Redesigning a minibinder for a DivIVA domain-containing protein

The starting design is a 94-residue minibinder that sets its third helix, and the loop before it, against a DivIVA domain-containing protein from Luteipulveratus sp. YIM 133132. None of these binders has been made or assayed; every structure and outcome is a prediction.

Target: MSLSPEDLIKVELRMGRRGDGYDEVSVDDRLDAVVTAMRASQPYQHLLDPAGLAPAGRWRRGYDRAQVDALLGRLRDEAVHPS

Starting design: SGLSEEEIERLFGPELRRRSAERLAAFRASEGAGDPAARKAFINEVVSDFVRDYVAPVLERRRRAAGEEPDVSPSYWFIKRVLRALLQEQLDAQ

The two are predicted to dock like this:
């Protein structure tokens, strides 16, 4: 079962603890790219590796790391199953 | 949240335009106005400030008025996406 752009739009990511999250802009850009590709019916599997996401700065809160990892993992699991 | 793209534009678009007007004019006059990376950084900064200063308080007042629990540690990722698109359109139109 594939997640739709609507499903991603409804996701409520939480902010992580200071120094323990992914950079806000990095994640926003990545998810925006995924939503855009989904809406254009283009491949998006290449966008699902968290390794390219920047860590949040020491003095800033970023998105909760576990929630971002779980979301991308869920999308990767979708990509493994037949569509 | 349950806000649609159209509701976000209606609820926050006019205020975004009003609050960002001076920063937008200054950015257009800057050396960075023609640089895609600088434009992206500018848009992200303006929207991030606006969400913190206006969107979050408005949405929490609406939740309270509806008798709902406070939203703890929200990111507003979809709302930010819509607002970035609006501001990008303004910059592209100039």
């Amino acid at each position: 079962m594939s997640l739709s752009p609507e499903d991603l739009i409804k996701v409520e990511l939480r902010m992580g603890r200071r120094g323990d999250g992914y950079d806000e802009v990095s994640v926003d850009d990545r998810l925006d790219a995924v939503v855009t590709a989904m809406r254009a019916s283009q491949p998006y599997q290449h966008l699902l590796d968290p390794a390219g996401l920047a860590p949040a700065g020491r003095w800033r809160r970023g998105y909760d790391r576990a929630q971002v990892d779980a979301l991308l993992g869920r999308l990767r699991d979708e990509a493994v199953h037949p569509s | 949240s349950g806000l649609s793209e159209e509701e976000i534009e209606r609820l926050f678009g006019p205020e975004l335009r009003r609050r960002s007007a001076e920063r937008l004019a200054a950015f257009r006059a800057s050396e960075g106005a023609g640089d895609p990376a600088a434009r992206k950084a500018f848009i992200n900064e303006v929207v991030s400030d606006f969400v913190r200063d206006y969107v979050a308080p408005v949405l929490e007042r609406r939740r309270r008025a509806a008798g709902e629990e406070p939203d703890v540690s929200p990111s507003y990722w979809f709302i930010k996406r819509v607002l970035r698109a609006l501001l990008q359109e303004q910059l592209d139109a100039q």

The binder's loop, from D71 to S75, runs along target L13, R14 and M15. On helix 3, W77 and F78 rest against target L31 and I9, while K80, R81 and R84 face an acidic patch formed by target E24, D28 and D32. From helix 2, K40 pairs with target D29. Each step makes replacements in the current lead, the best binder so far.

Step 1. Problem: What does R64A/W77F, in helices 2 and 3, do? Solution: It ranks far better and becomes the current lead. W77 touches target L31 and hydrogen-bonds to the L8 backbone; F77 nestles among target I9, D28, L31 and D32. The binder shifts, its loop trading polar bonds to target R14 and M15 for contacts that include K10 and E12. The smaller ring may fit better, and position 64 has no lasting contact either way, but neither replacement is tried alone.

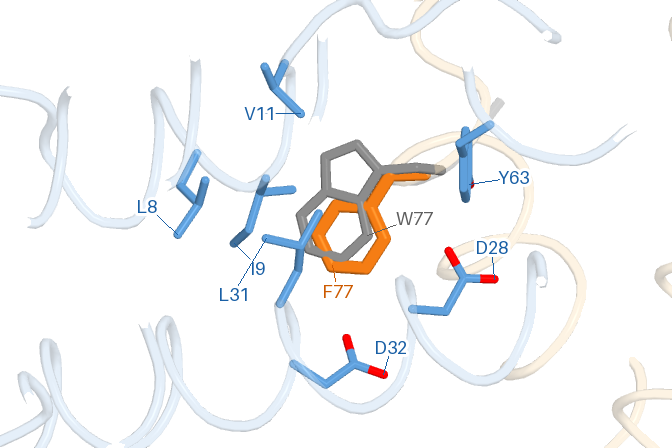
W77F near target L8, I9, L31 and D32, with the old side chain gray, the new one orange and target residues blue. Throughout, dashed lines are the polar contacts of just the one model drawn; the text follows the consensus of the predictions, so the two can differ.

Step 2. Problem: How does P74Q fare in the loop? Solution: The predicted effect is positive, and Q74 is carried forward. Both residues make a backbone hydrogen bond with target L13. Nearby, binder S73 gains a hydrogen bond to target Q67 and leaves R14, while binder S75 loses its bond to target K10. Removing proline's rigid ring may let the loop settle more comfortably.

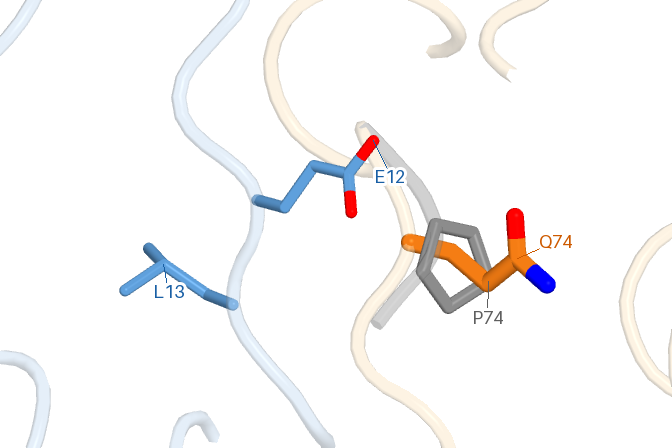
P74Q beside target E12 and L13.

Step 3. Problem: What follows from K80A/R81H in helix 3? Solution: The variant ranks far worse and cannot be placed reliably on the target. In the current lead, K80 forms salt bridges with target E24 and D28 and a hydrogen bond with Y63, while binder R81 pairs with target D32. Alanine and a mostly neutral histidine probably leave that acidic patch without partners.

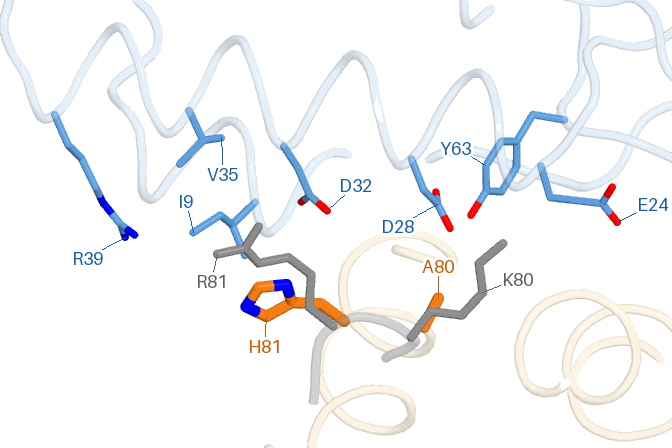
K80A/R81H with target E24, D28, D32, R39 and Y63.

Step 4. Problem: Does Q74L/F77W help or hurt? Solution: It is predicted to destabilize the complex greatly. Q74's backbone bond to target L13 gives way to glancing contact from L74. W77 reaches target L8, L13, V35 and Y63, but the binder shifts and its S73 loses target E12 and Q67. Tryptophan may be too bulky to fit without disturbing the loop, which agrees with step 1, although L74 could share the blame.

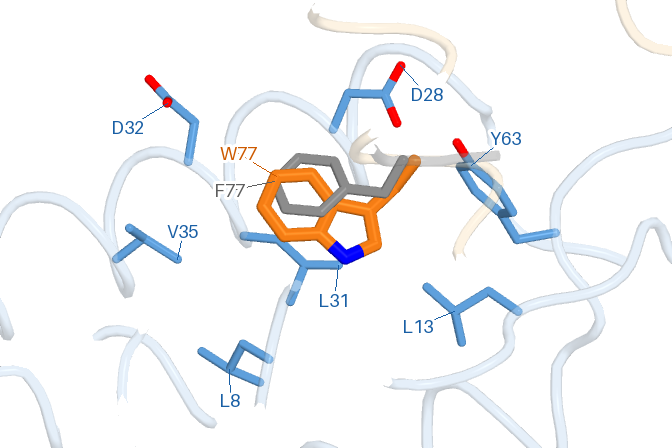
F77W among target L8, L13, L31, V35 and Y63.

Step 5. Problem: What about S75N/Y76H, where the loop enters helix 3? Solution: The predicted effect is strongly negative, with no dependable binding arrangement. In the current lead, S75 brushes target K10, V11 and E12, and Y76 lies against target M15. Asparagine may crowd the junction, and histidine offers methionine less nonpolar surface.

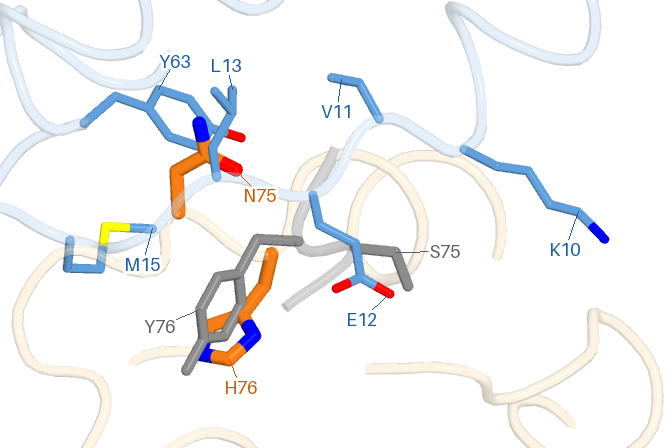
S75N/Y76H laid onto the earlier pose, near target K10, V11, E12 and M15.

Step 6. Problem: How does the loop respond to Q74N/S75Y? Solution: This design ranks far worse, and its position on the target is uncertain. Q74 holds target L13 through the backbone, which asparagine could in principle do too. Tyrosine, however, needs much more room than S75 beside target K10 to E12, so crowding is a plausible cause.

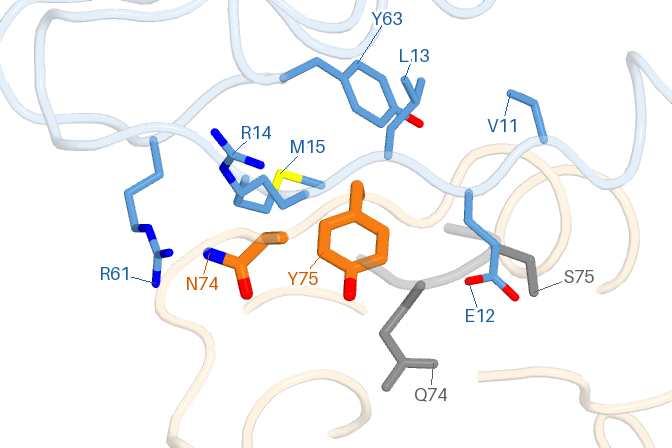
Q74N/S75Y superimposed on the earlier pose, beside target V11 through M15.

Step 7. Problem: What happens with F77K/K80Y in helix 3? Solution: A large destabilization is predicted, and no convincing complex emerges. F77's ring against target I9 and L31 is exchanged for a charge, while K80's charge beside target E24 and D28 is exchanged for a ring. Each site probably receives chemistry that suits it poorly.

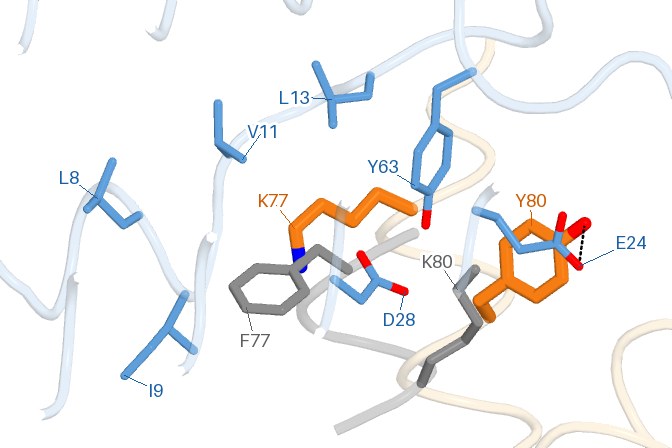
F77K/K80Y with target I9, L13, E24, D28 and Y63.

Step 8. Problem: Where does K40L/F78W, in helices 2 and 3, rank? Solution: It ranks far worse, without a trustworthy placement. Leucine cannot reproduce K40's salt bridge to target D29, and tryptophan may overfill the spot where F78 meets target I9 and K10. Either could account for the result.

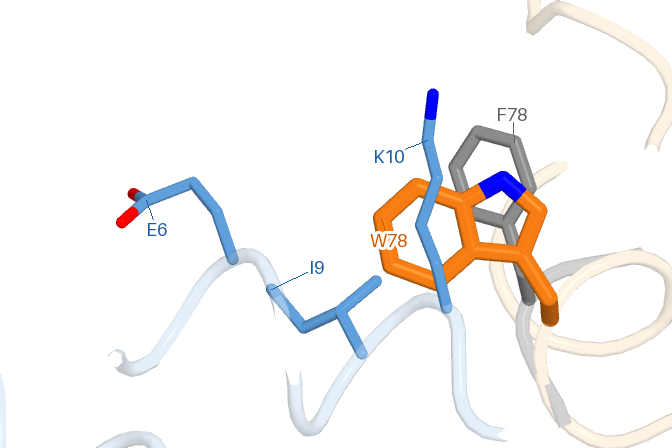
F78W laid onto the earlier pose, near target E6, I9 and K10.

Step 9. Problem: What is the effect of G2D/E60V, near the N-terminus and in helix 2? Solution: The predicted effect is sharply negative. Neither position holds a steady contact before or after. Even so, binder Q74 loses its backbone bond to target L13, which binder S75 now leans on, and S73 lets go of target Q67. The contacts do not explain how these replacements reach the loop.

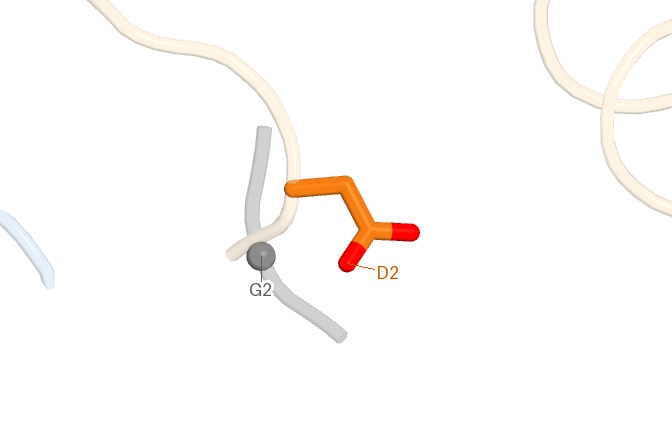
G2D, with no target residue close enough to draw.

Step 10. Problem: How does S73E/F78N, in the loop and helix 3, compare? Solution: It ranks far worse, and no reliable pose is found. In the current lead, S73 fits against target E12 and L13 and bonds to Q67, while F78 covers target I9 and K10. Glutamate brings bulk and charge near the acidic E12, and asparagine likely gives up the ring's nonpolar packing.

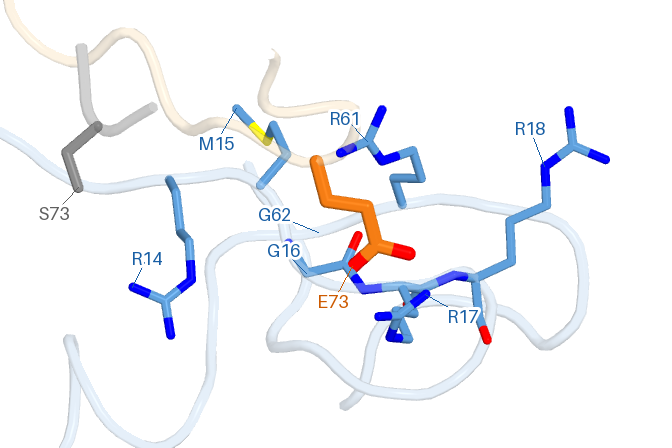
S73E placed on the earlier pose, near target R14, M15, R17 and R61.

Step 11. Problem: What comes of D71Y/F78Y, in the loop and helix 3? Solution: The pair is predicted to destabilize the complex considerably. D71 has no steady partner, and Y71 only grazes target R14 and R61. Y78 keeps F78's contacts with target I9 and K10, but binder S73 loses target E12 and Q67. A disturbed loop may contribute, though the contacts hardly explain so large a drop.

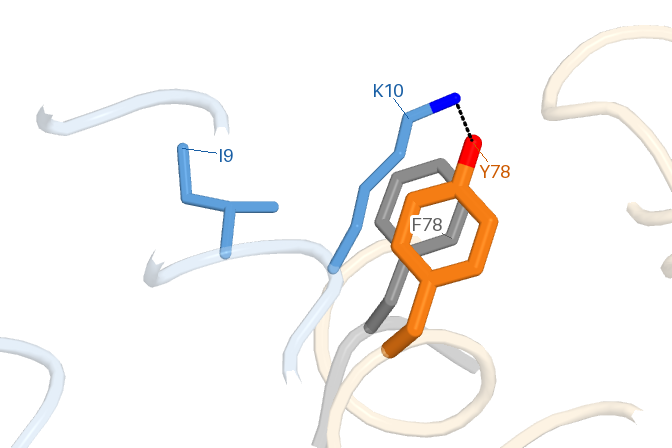
F78Y against target I9 and K10.

Step 12. Problem: Which way does S48N/D71E, in helix 2 and the loop, move the ranking? Solution: The design ranks far worse. S48 skims target E24, N48 skims E24 and V25, and neither acid at binder position 71 engages the target steadily. These contacts leave the loss unexplained.

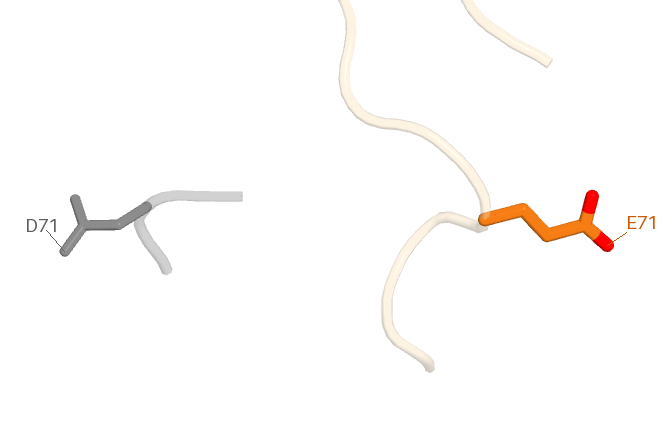
D71E, with the old binder laid onto the new pose and no target residue near enough to draw.

Step 13. Problem: What does G2I/R84P do, near the N-terminus and in helix 3? Solution: Its predicted effect is strongly negative, and the binding mode becomes uncertain. G2 has no regular partner, but R84 forms salt bridges with target D28 and D32. Proline removes that charge and, lacking a backbone amide hydrogen, may also distort the helix.

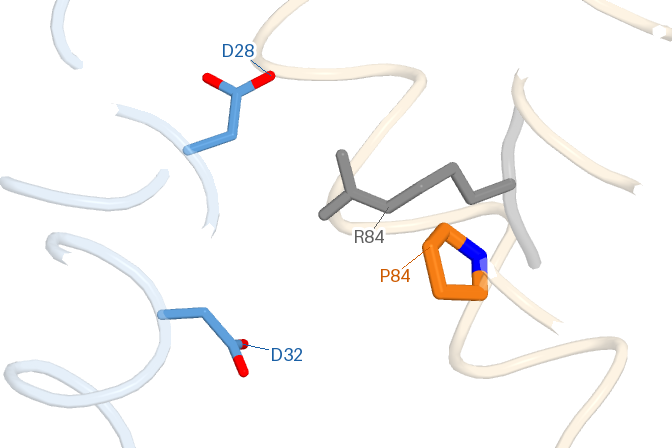
R84P opposite target D28 and D32.

Step 14. Problem: How does Q74N/F78L turn out? Solution: It ranks far worse than the current lead. N74 loses the backbone bond to target L13 and merely brushes R14 and M15. L78 keeps target I9 but not K10, and binder Y76 and S73 also lose contacts. Leucine may cover too little surface, or the loop may sit less well with asparagine.

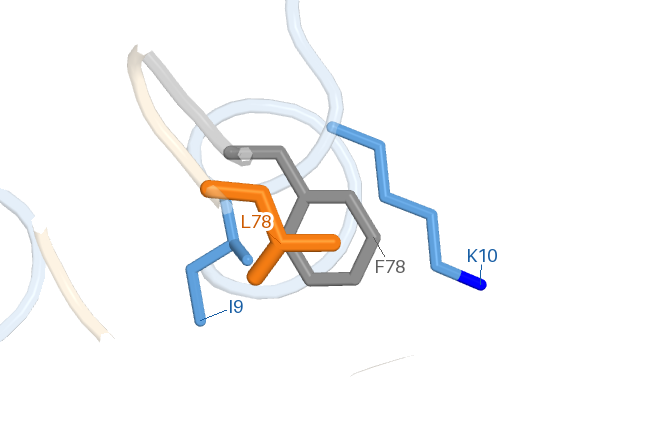
F78L beside target I9 and K10.

Step 15. Problem: What results from S75F/Y76E at the start of helix 3? Solution: The complex is predicted to be much less stable, and no pose can be trusted. A large ring replaces the small S75 beside target K10 to E12, and a charge replaces the Y76 ring on target M15. As in step 5, crowding and lost packing are both plausible.

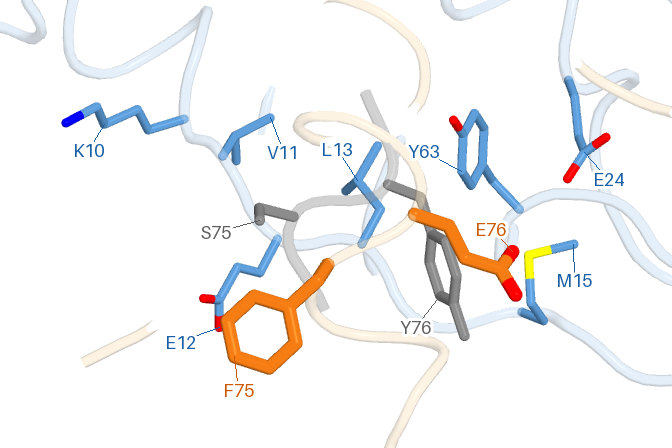
S75F/Y76E with target K10, V11, E12, M15 and Y63.

Step 16. Problem: Where does Q74H/F77Y leave the design? Solution: It ranks better and takes over as the current lead. H74 preserves the backbone bond to target L13. Y77 keeps F77's packing on target I9, D28, L31 and D32 and adds hydrogen bonds to the side chain and backbone of D32. Elsewhere, binder S1 bonds to target E12, and binder R84 loses its salt bridge to target D28. Tyrosine's hydroxyl seems to suit this partly polar site, though H74 may contribute too.

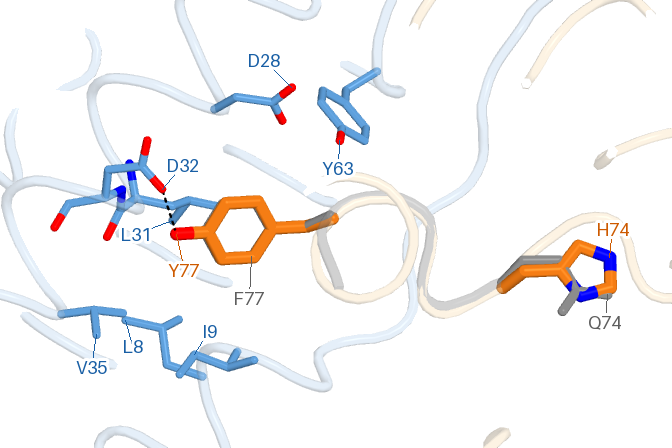
Q74H/F77Y with target I9, D28, L31 and D32.

Step 17. Problem: What follows from H74Y/K80R? Solution: The pair is predicted to stabilize the complex and is kept. Y74 retains the backbone bond to target L13. R80 still pairs with target D28, but lies against E24 and Y63 where lysine makes polar bonds. Binder V51, E60 and S75 gain contacts with target M15, R61 and I9, respectively, while binder S1 and S73 lose hydrogen bonds. Arginine's broad, flat tip may supply packing as well as charge, but its share of the gain is unknown.

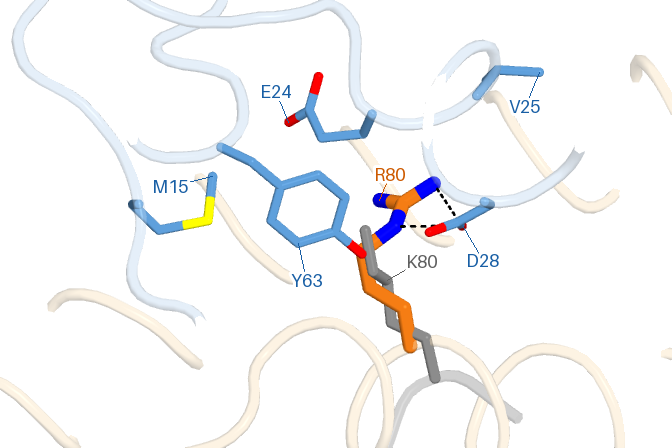
K80R among target M15, E24, V25, D28 and Y63.

Step 18. Problem: How does N44Y/E60Y fare in helix 2? Solution: It ranks far worse. N44 touches target V25, and Y44 extends to D28 and D29 and hydrogen-bonds to D32. However, Y60 loses E60's salt bridge to target R61, and binder V51 and S75 give up contacts with target M15, I9 and K10. Those losses may outweigh the added surface.

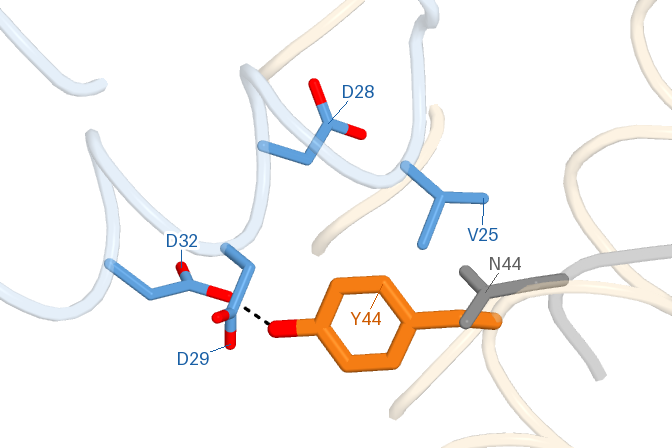
N44Y near target V25, D28, D29 and D32.

The best design is the one from step 17. It carries R64A/P74Y/W77Y/K80R, ranks far better than the start, and has a confidently predicted interface.

Final design: SGLSEEEIERLFGPELRRRSAERLAAFRASEGAGDPAARKAFINEVVSDFVRDYVAPVLERRRAAAGEEPDVSYSYYFIRRVLRALLQEQLDAQ

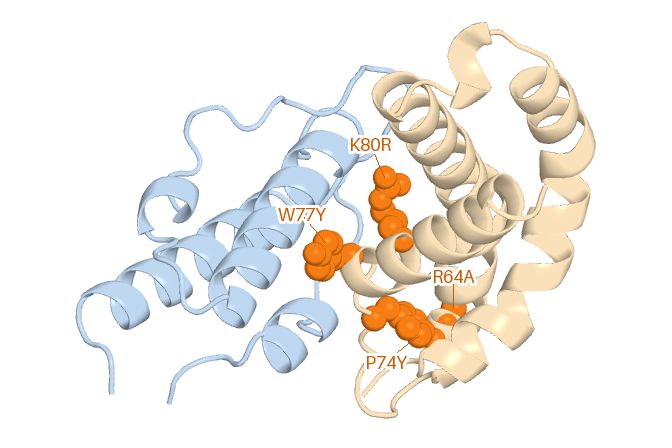
The whole final complex, with the target pale blue, the binder pale orange and side chains that differ from the start as orange spheres.

What, then, does this target want from a binder? Most replacements come in pairs, so preferences at single positions are inferences. The predictions favor an aromatic run at the start of helix 3: Y76 on target L13 to M15 and Y63, F78 on target I9 and K10, and between them a single ring at 77, preferably a tyrosine that can bond to target D32. They also favor positive side chains at binder positions 80, 81 and 84, facing target E24, D28 and D32. Helix 2 lends support, with K40, D49 and E60 pairing with target D29, R60 and R61, respectively.

In the binder's loop, the predictions favor small serines at 73 and 75 and a residue at 74 that preserves the backbone bond to target L13, as glutamine, histidine and tyrosine do. They disfavor designs with bulk at 75, tryptophan or lysine at 77, substitutes for Y76 or F78, proline at 84, or less positive charge opposite the acidic patch. Added contact at one position is favored only when the loop keeps its place along the target.